# A minibinder against a Chloroflexota ferredoxin

The target is ferredoxin from Chloroflexota, possibly just one domain of it.

Target sequence: MQRTTTTQKTLQQCIQECHECHASCLQTLQYCIQQGGKHVELDHIRLMQDCSQMCQMCEDFMLRQSPLYAALCTLCAQICLRCAESCEKVDPNDAQMKACAEHCHRCAQTCQQMSQGRA

Starting binder: SKKKLSLDEAEDLIEKLPPDSDNRAHLRIFARQFSSLIAQLRRQAEQADSEEQRQQQQQQMEDLLQLAAEIARLFVEEEQEFQRRLQEKR

The predicted pose of the binder on its target:
């Protein structure tokens, strides 16, 4: 019932979203390699790799309660937004790309909330 | 705090971290990803359709440069605190 429990809930949610976004980005990266063409444009592939790696690092720092996690989440949110936009640009009607974009959007939202926490 | 550090100062801080420390490795990964993001934002600003959009993207880029400097400083501070605690344990 207190605001402190809301903060703890948000942290656990962000950890889970980073975990899922990391996995989704890796699965979608493999899917993009199989599709070829616009799915393997260099900027898109780079964003997928960067988003996956940043999400993994943020999850690690949050689980360890590192005082650095809030600052890292600020960057993670930006990378996730760029990755989601890239997935939508490649093919907004493709179910796999759409699912990955949704994961990236949710992760960005929770990371943005955590960026306002402990610095 | 309102103190700001440039990326050049952040790179100088990386050089002061022990070469085998986890914080130095993480800061290098962070710097690489941050540089990629800044390059993408710069390309988007060059393609902006309006002055308002261009100013917004420029402000976003400036905010991220400040964030990068703050993160680099925090990595160094965390490493220095870790090293201090190890010395006190002796």
């Amino acid at each position: 019932m207190q605001r402190t429990t809301t903060t703890q809930k948000t942290l656990q949610q962000c950890i889970q979203e980073c975990h899922e976004c990391h996995a989704s980005c890796l699965q979608t990266l493999q899917y993009c390699i199989q599709q070829g063409g616009k799915h393997v444009e260099l900027d898109h592939i780079r964003l997928m790799q960067d988003c996956s790696q940043m999400c993994q690092m943020c999850e690690d720092f949050m689980l360890r309660q590192s005082p650095l996690y809030a600052a890292l989440c600020t960057l993670c949110a930006q990378i996730c937004l760029r990755c989601a936009e890239s997935c939508e640009k490649v093919d907004p009607n493709d179910a796999q790309m759409k699912a990955c974009a949704e994961h990236c959007h949710r992760c960005a939202q929770t990371c943005q909330q955590m960026s306002q926490g402990r610095a | 705090s309102k103190k700001k550090l440039s990326l050049d100062e952040a790179e100088d801080l990386i050089e002061k971290l022990p070469p085998d420390s986890d914080n130095r490795a993480h800061l290098r990964i962070f710097a690489r990803q941050f540089s990629s993001l800044i390059a993408q934002l710069r390309r988007q600003a060059e393609q902006a359709d309006s002055e308002e959009q261009r100013q917004q993207q420029q402000q976003q880029m400036e905010d991220l440069l400040q964030l990068a400097a703050e993160i680099a400083r925090l990595f160094v501070e965390e490493e220095q605190e870790f090293q201090r605690r190890l010395q006190e344990k002796r």

Every structure and binding outcome here was computed, and none was measured.

## Along the binder's second helix

Let's begin with H26W. The binder's His26 rested against Met57 and Phe61 of the target. Compared with the starting design, our first reference, predicted affinity was essentially unchanged. Tryptophan kept those neighbours and reached the target's Asp60, but the larger ring apparently offered no net advantage, and histidine stayed.

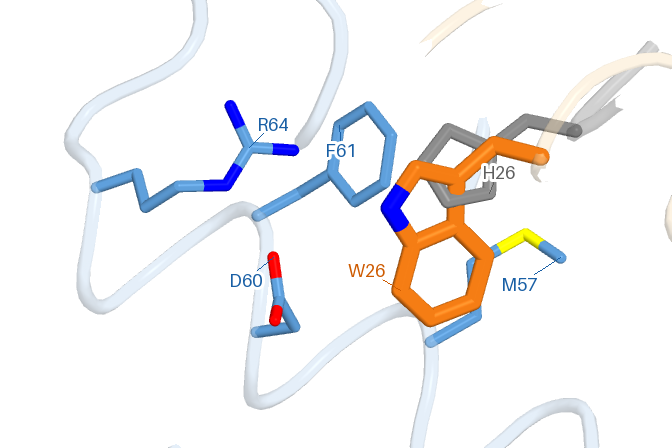
H26W is shown near the target's Met57, Asp60 and Phe61, with the old side chain in gray, the new one in orange and target residues in blue. Dashes in these pictures mark polar contacts in a single prediction; the discussion ignores those that don't recur across predictions.

L37F changed a leucine that lay against the target's Arg82. The modelled interaction stayed about as strong. Phenylalanine extended to the target's Leu75 and Ile79, while the binder's Gln33 lost touch with the target's Met54. Gain and loss may have cancelled, and the reference stood.

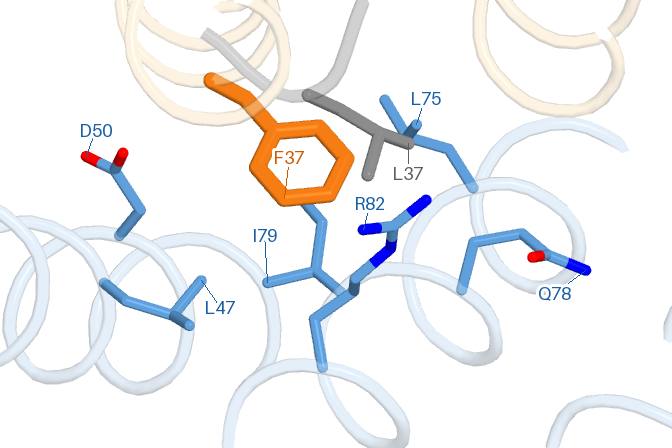
L37F is shown with the target's Leu75, Ile79 and Arg82.

Now consider Q33F+R43Y. The binder's Gln33 hydrogen-bonded to the target's Gln53 and the backbone of its Asp50, and also touched its Met54. The binder's Arg43 formed a salt bridge with the target's Asp43. This pair made no real difference to predicted binding and was set aside. Phe33 spread over the same target residues plus Leu75 and Ile79, whereas Tyr43 found no lasting partner. Better packing may have been offset by the lost polar bonds.

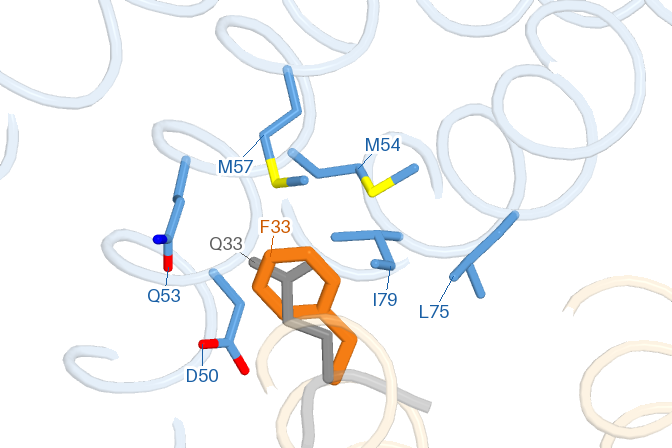
Q33F is shown among the target's Asp50, Gln53, Met54, Leu75 and Ile79.

Q33M+E46A replaced the same hydrogen-bonding glutamine, along with a binder glutamate that had no stable contact with the target. Predicted affinity increased greatly, and this variant became the reference. Met33 lay against the target's Asp50, Gln53, Met54 and Ile79, while Ala46 remained outside the interface. Nearby, the binder's Phe30 gained the target's Met54 and Met57, and its Arg32 hydrogen-bonded to the target's Gln53. A flexible, nonpolar side chain plausibly suits this partly greasy surface. But alanine also favors helices, so we cannot divide the credit.

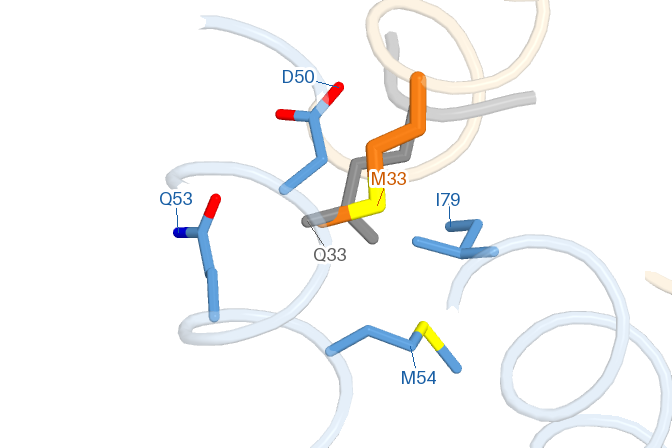
Q33M is shown with the target's Asp50, Gln53, Met54 and Ile79.

One helical turn along came S36F. In the reference, this serine only grazed the target's Arg46 and Asp50. The mutation was predicted to strengthen binding and was carried forward. The new ring settled against the target's Asp43, Arg46 and Leu47, although the hydrogen bond from the binder's Arg32 disappeared. With only one mutation, the credit is clear. Phenylalanine probably covered surface that serine was too short to reach, including the carbon portions of the charged side chains.

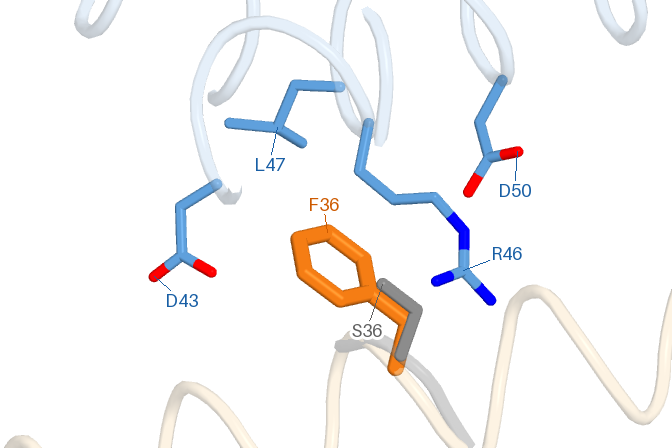
S36F is shown beside the target's Asp43, Arg46, Leu47 and Asp50.

## Where the second and third helices face the target

F30D+F75V altered an aromatic residue on each helix. The binder's Phe30 touched the target's Met54, Met57, Leu72 and Leu75, and its Phe75 touched the target's Phe61, Leu68 and Leu72. The pair was predicted to destabilize the complex severely and was dropped. No reliable binding arrangement emerged, so we have no new contacts to read. Burying a charge among nonpolar residues is costly, and valine may have left a gap, but either mutation could have been responsible.

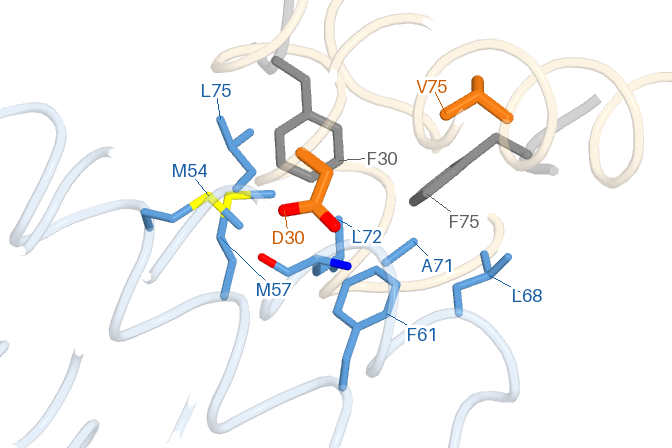
F30D+F75V is laid onto the earlier design's pose, near the target's Met54, Met57, Phe61, Leu68, Leu72 and Leu75.

M33W+F75V combined that valine with a replacement for the methionine lying on the target's Asp50, Gln53, Met54 and Ile79. The modelled interaction got far weaker, and the reference was retained. Again, the binder could not be placed with confidence. Tryptophan may have been too bulky, although phenylalanine had been tolerated there in an earlier pair. The shared F75V is an obvious suspect, but it was never tried alone.

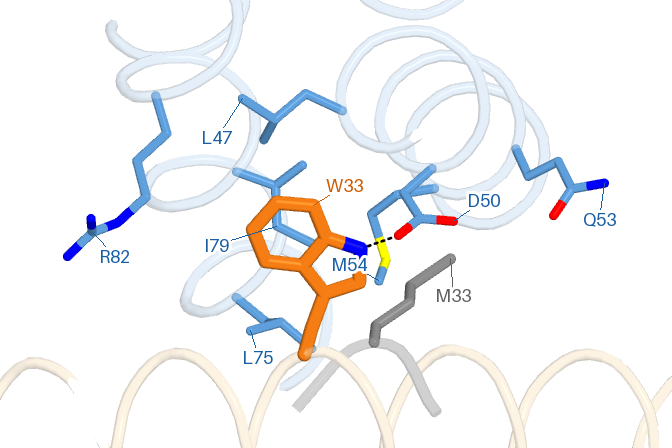
M33W is shown with the target's Asp50, Gln53, Met54 and Ile79.

L37F+I71W enlarged two binder residues. Leu37 now only brushed the target's Leu47, Leu75, Ile79 and Arg82, while Ile71 sat against the target's Ala71 and Leu75. Predicted affinity decreased sharply, and neither mutation was kept. The position of the binder became uncertain. Since L37F alone had been neutral, crowding by tryptophan seems the likelier cause, though that earlier test used a different reference.

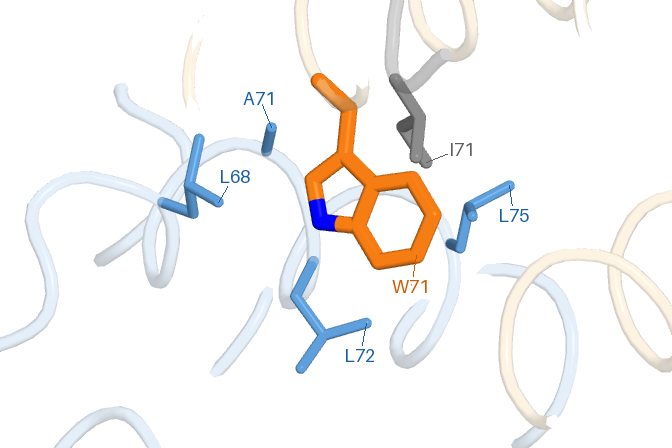
I71W is shown near the target's Leu68, Ala71, Leu72 and Leu75.

## Around the target's Arg82 and away from the interface

That brings us to Q40M+Q44E. The binder's Gln40 made only glancing contact with the target's Asp43, Leu47 and Arg82, and its Gln44 had no consistent partner. Together the mutations were predicted to stabilize the complex, giving us a new reference. Met40 leaned on the target's Leu47 and Arg82, and Glu44 formed a salt bridge with that arginine, while the third helix lost a little packing. Arginine offers both a carbon stalk and a positive tip, so either mutation, or both, could have helped.

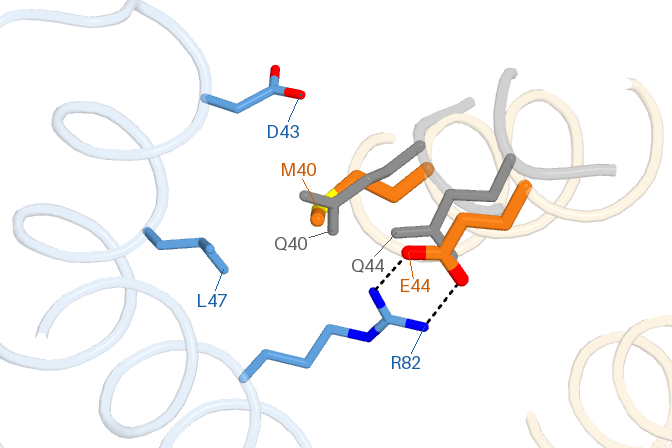
Q40M+Q44E is shown with the target's Asp43, Leu47 and Arg82.

R42Q removed a binder charge that had no regular contact with the target. Predicted binding held level. Glutamine found no partner either, and a new salt bridge from the binder's Arg32 to the target's Asp50 brought no evident benefit. The reference stayed.

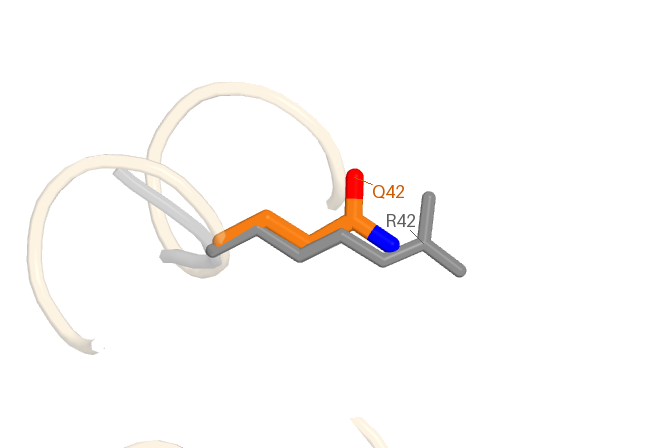
R42Q is shown with no target residue close enough to draw.

K3L+M61V changed a loop lysine and a third-helix methionine, neither of which engaged the target. The modelled interaction was much the same, so both were left behind. The replacements also stayed off the target, which probably explains the result.

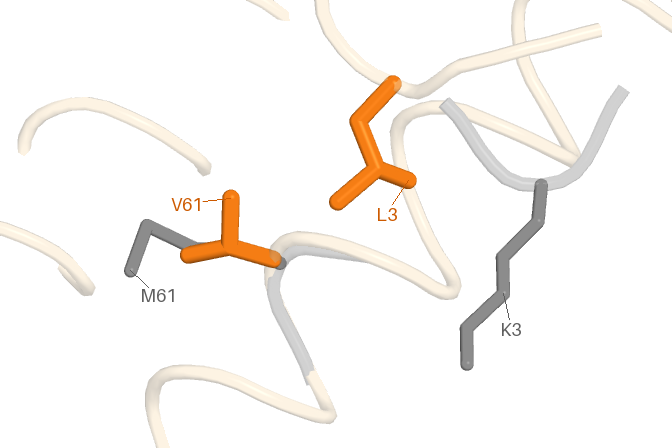
K3L+M61V is shown with the old binder laid onto the new pose and no target residue near enough to draw.

Q57K+Q66A replaced two third-helix glutamines that lacked steady target contacts. Predicted affinity hardly moved, and the reference remained. Ala66 touched nothing on the target, while Lys57 came close to its Arg82. Like charges repel, but any penalty here was apparently small or offset.

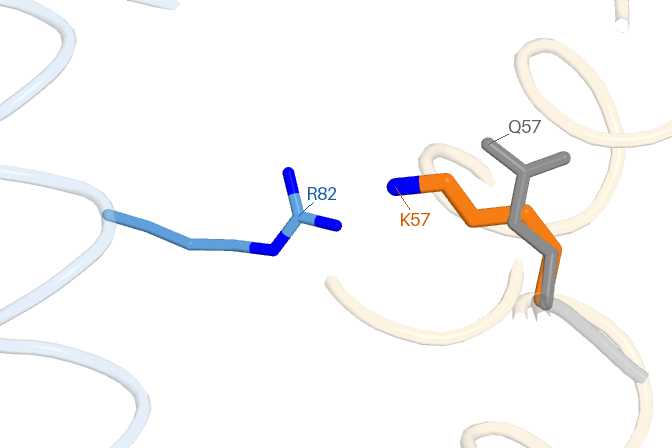
Q57K is shown near the target's Arg82.

With P19A, we move to a binder loop, where the proline made no persistent target contact. The mutation was predicted neither to improve nor to impair binding, and it was not adopted. Alanine likewise stayed clear, and any extra loop flexibility seemed not to matter.

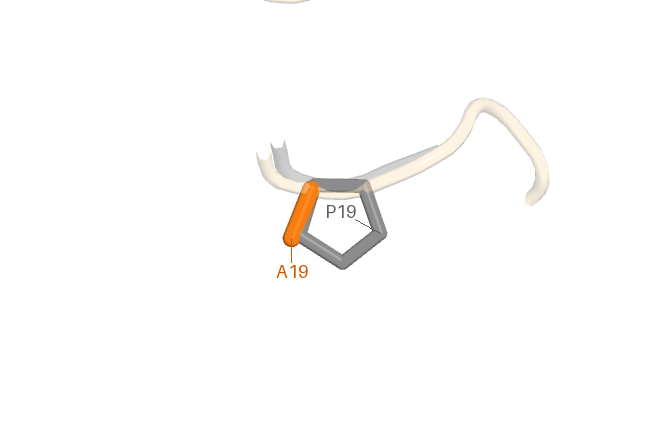
P19A is shown without any target residue in drawing range.

## The face opposite the target's Leu75, and the periphery

F30A+F34L shrank two binder phenylalanines. Phe30 contacted the target's Met54, Met57, Leu72 and Leu75, and Phe34 also met its Leu75. Predicted affinity increased, and the variant took over as the reference. Ala30 only skimmed the target's Met54 and Leu75, while Leu34 preserved the old contact.

Elsewhere, the binder's Asp22 gained a salt bridge with the target's Arg64, its Phe75 recovered the target's Leu72, and its Glu78 met the target's Pro67. Some packing by the binder's Met40, Ile71 and Leu74 was lost. Smaller side chains may have let the helices settle differently, though the contacts do not fully explain the gain. Notice that losing the ring at position 30 was tolerable here, so the earlier F30D+F75V result more likely reflected the charge or the valine.

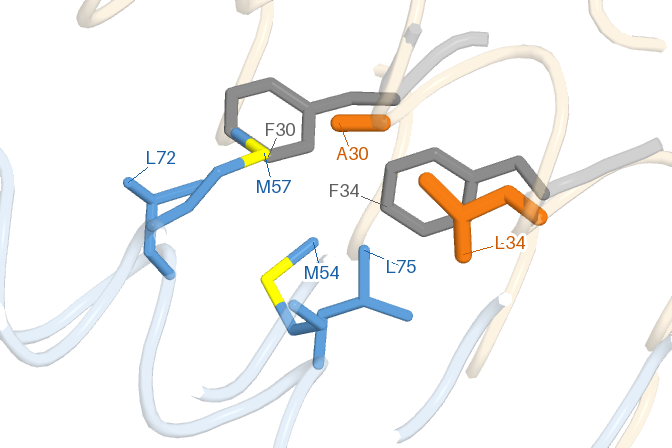
F30A+F34L is shown with the target's Met54, Met57, Leu72 and Leu75.

K16Q+A69L changed residues on the binder's first and third helices, both without sustained target contact. Predicted binding strength stayed about where it was. Neither new side chain reached the target, presumably leaving little to change, and the reference was kept.

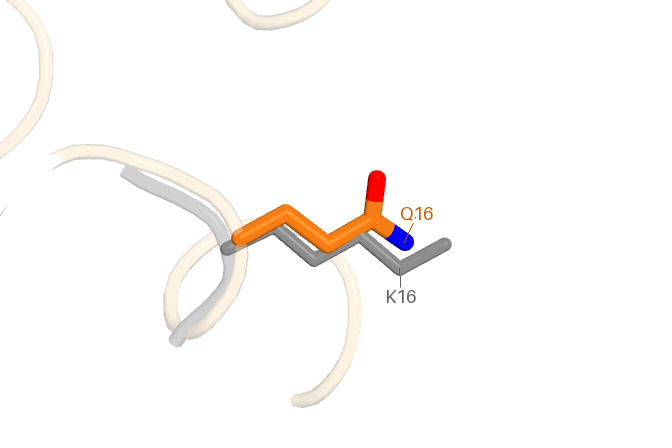
K16Q is shown with no target residue nearby to draw.

In L41T+Q66A, the binder's Leu41 had rested on the target's Arg82, while its Gln66 had no steady partner. The modelled interaction got neither stronger nor weaker to any real extent. Thr41 hydrogen-bonded to that arginine and Ala66 stayed out of contact, suggesting an even trade of packing for a polar bond. The reference was unchanged.

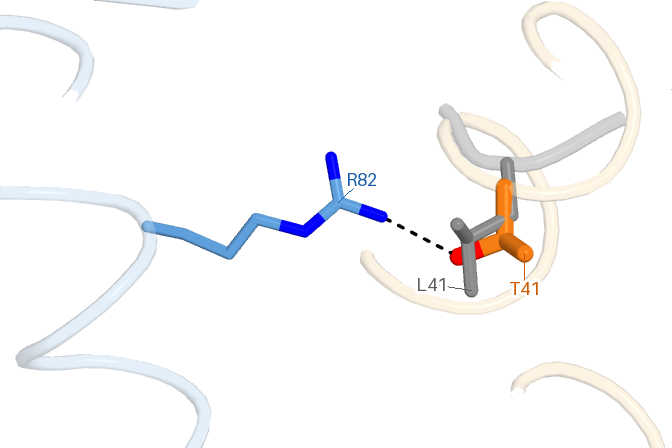
L41T is shown beside the target's Arg82.

## What this target wants

The best design overall carried F30A+Q33M+F34L+S36F+Q40M+Q44E+E46A. It was predicted to bind far more strongly than the start, with a confidently modelled interface.

Final binder: SKKKLSLDEAEDLIEKLPPDSDNRAHLRIAARMLSFLIAMLRREAAQADSEEQRQQQQQQMEDLLQLAAEIARLFVEEEQEFQRRLQEKR

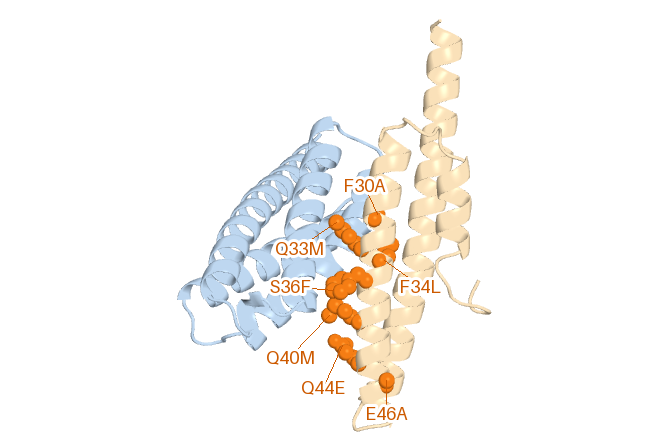
The whole final complex is shown with the target in pale blue, the binder in pale orange and side chains that differ from the start as orange spheres.

The predictions favor a largely nonpolar face on the binder's second helix. That means flexible methionine at 33 against the target's Met54 and Ile79, an aromatic ring at 36 over the target's Arg46 and Leu47, and methionine at 40 beside that leucine. Near the target's Leu75, they favor alanine at 30 together with leucine at 34. On the third helix, they support keeping Ile71 against the target's Ala71, and Phe75 against its Phe61, Leu68 and Leu72.

Around this face, the favored design paired opposite charges: binder Asp22 with target Arg64, binder Arg43 with target Asp43, and binder Glu44 with target Arg82. None of these bridges was tested alone.

The predictions argue against aspartate at 30, tryptophan at 33 or 71, and valine at 75, although each appeared only in a double mutant. Larger rings at 26 or 37 brought no predicted gain, and neither did variants that changed only residues outside the interface.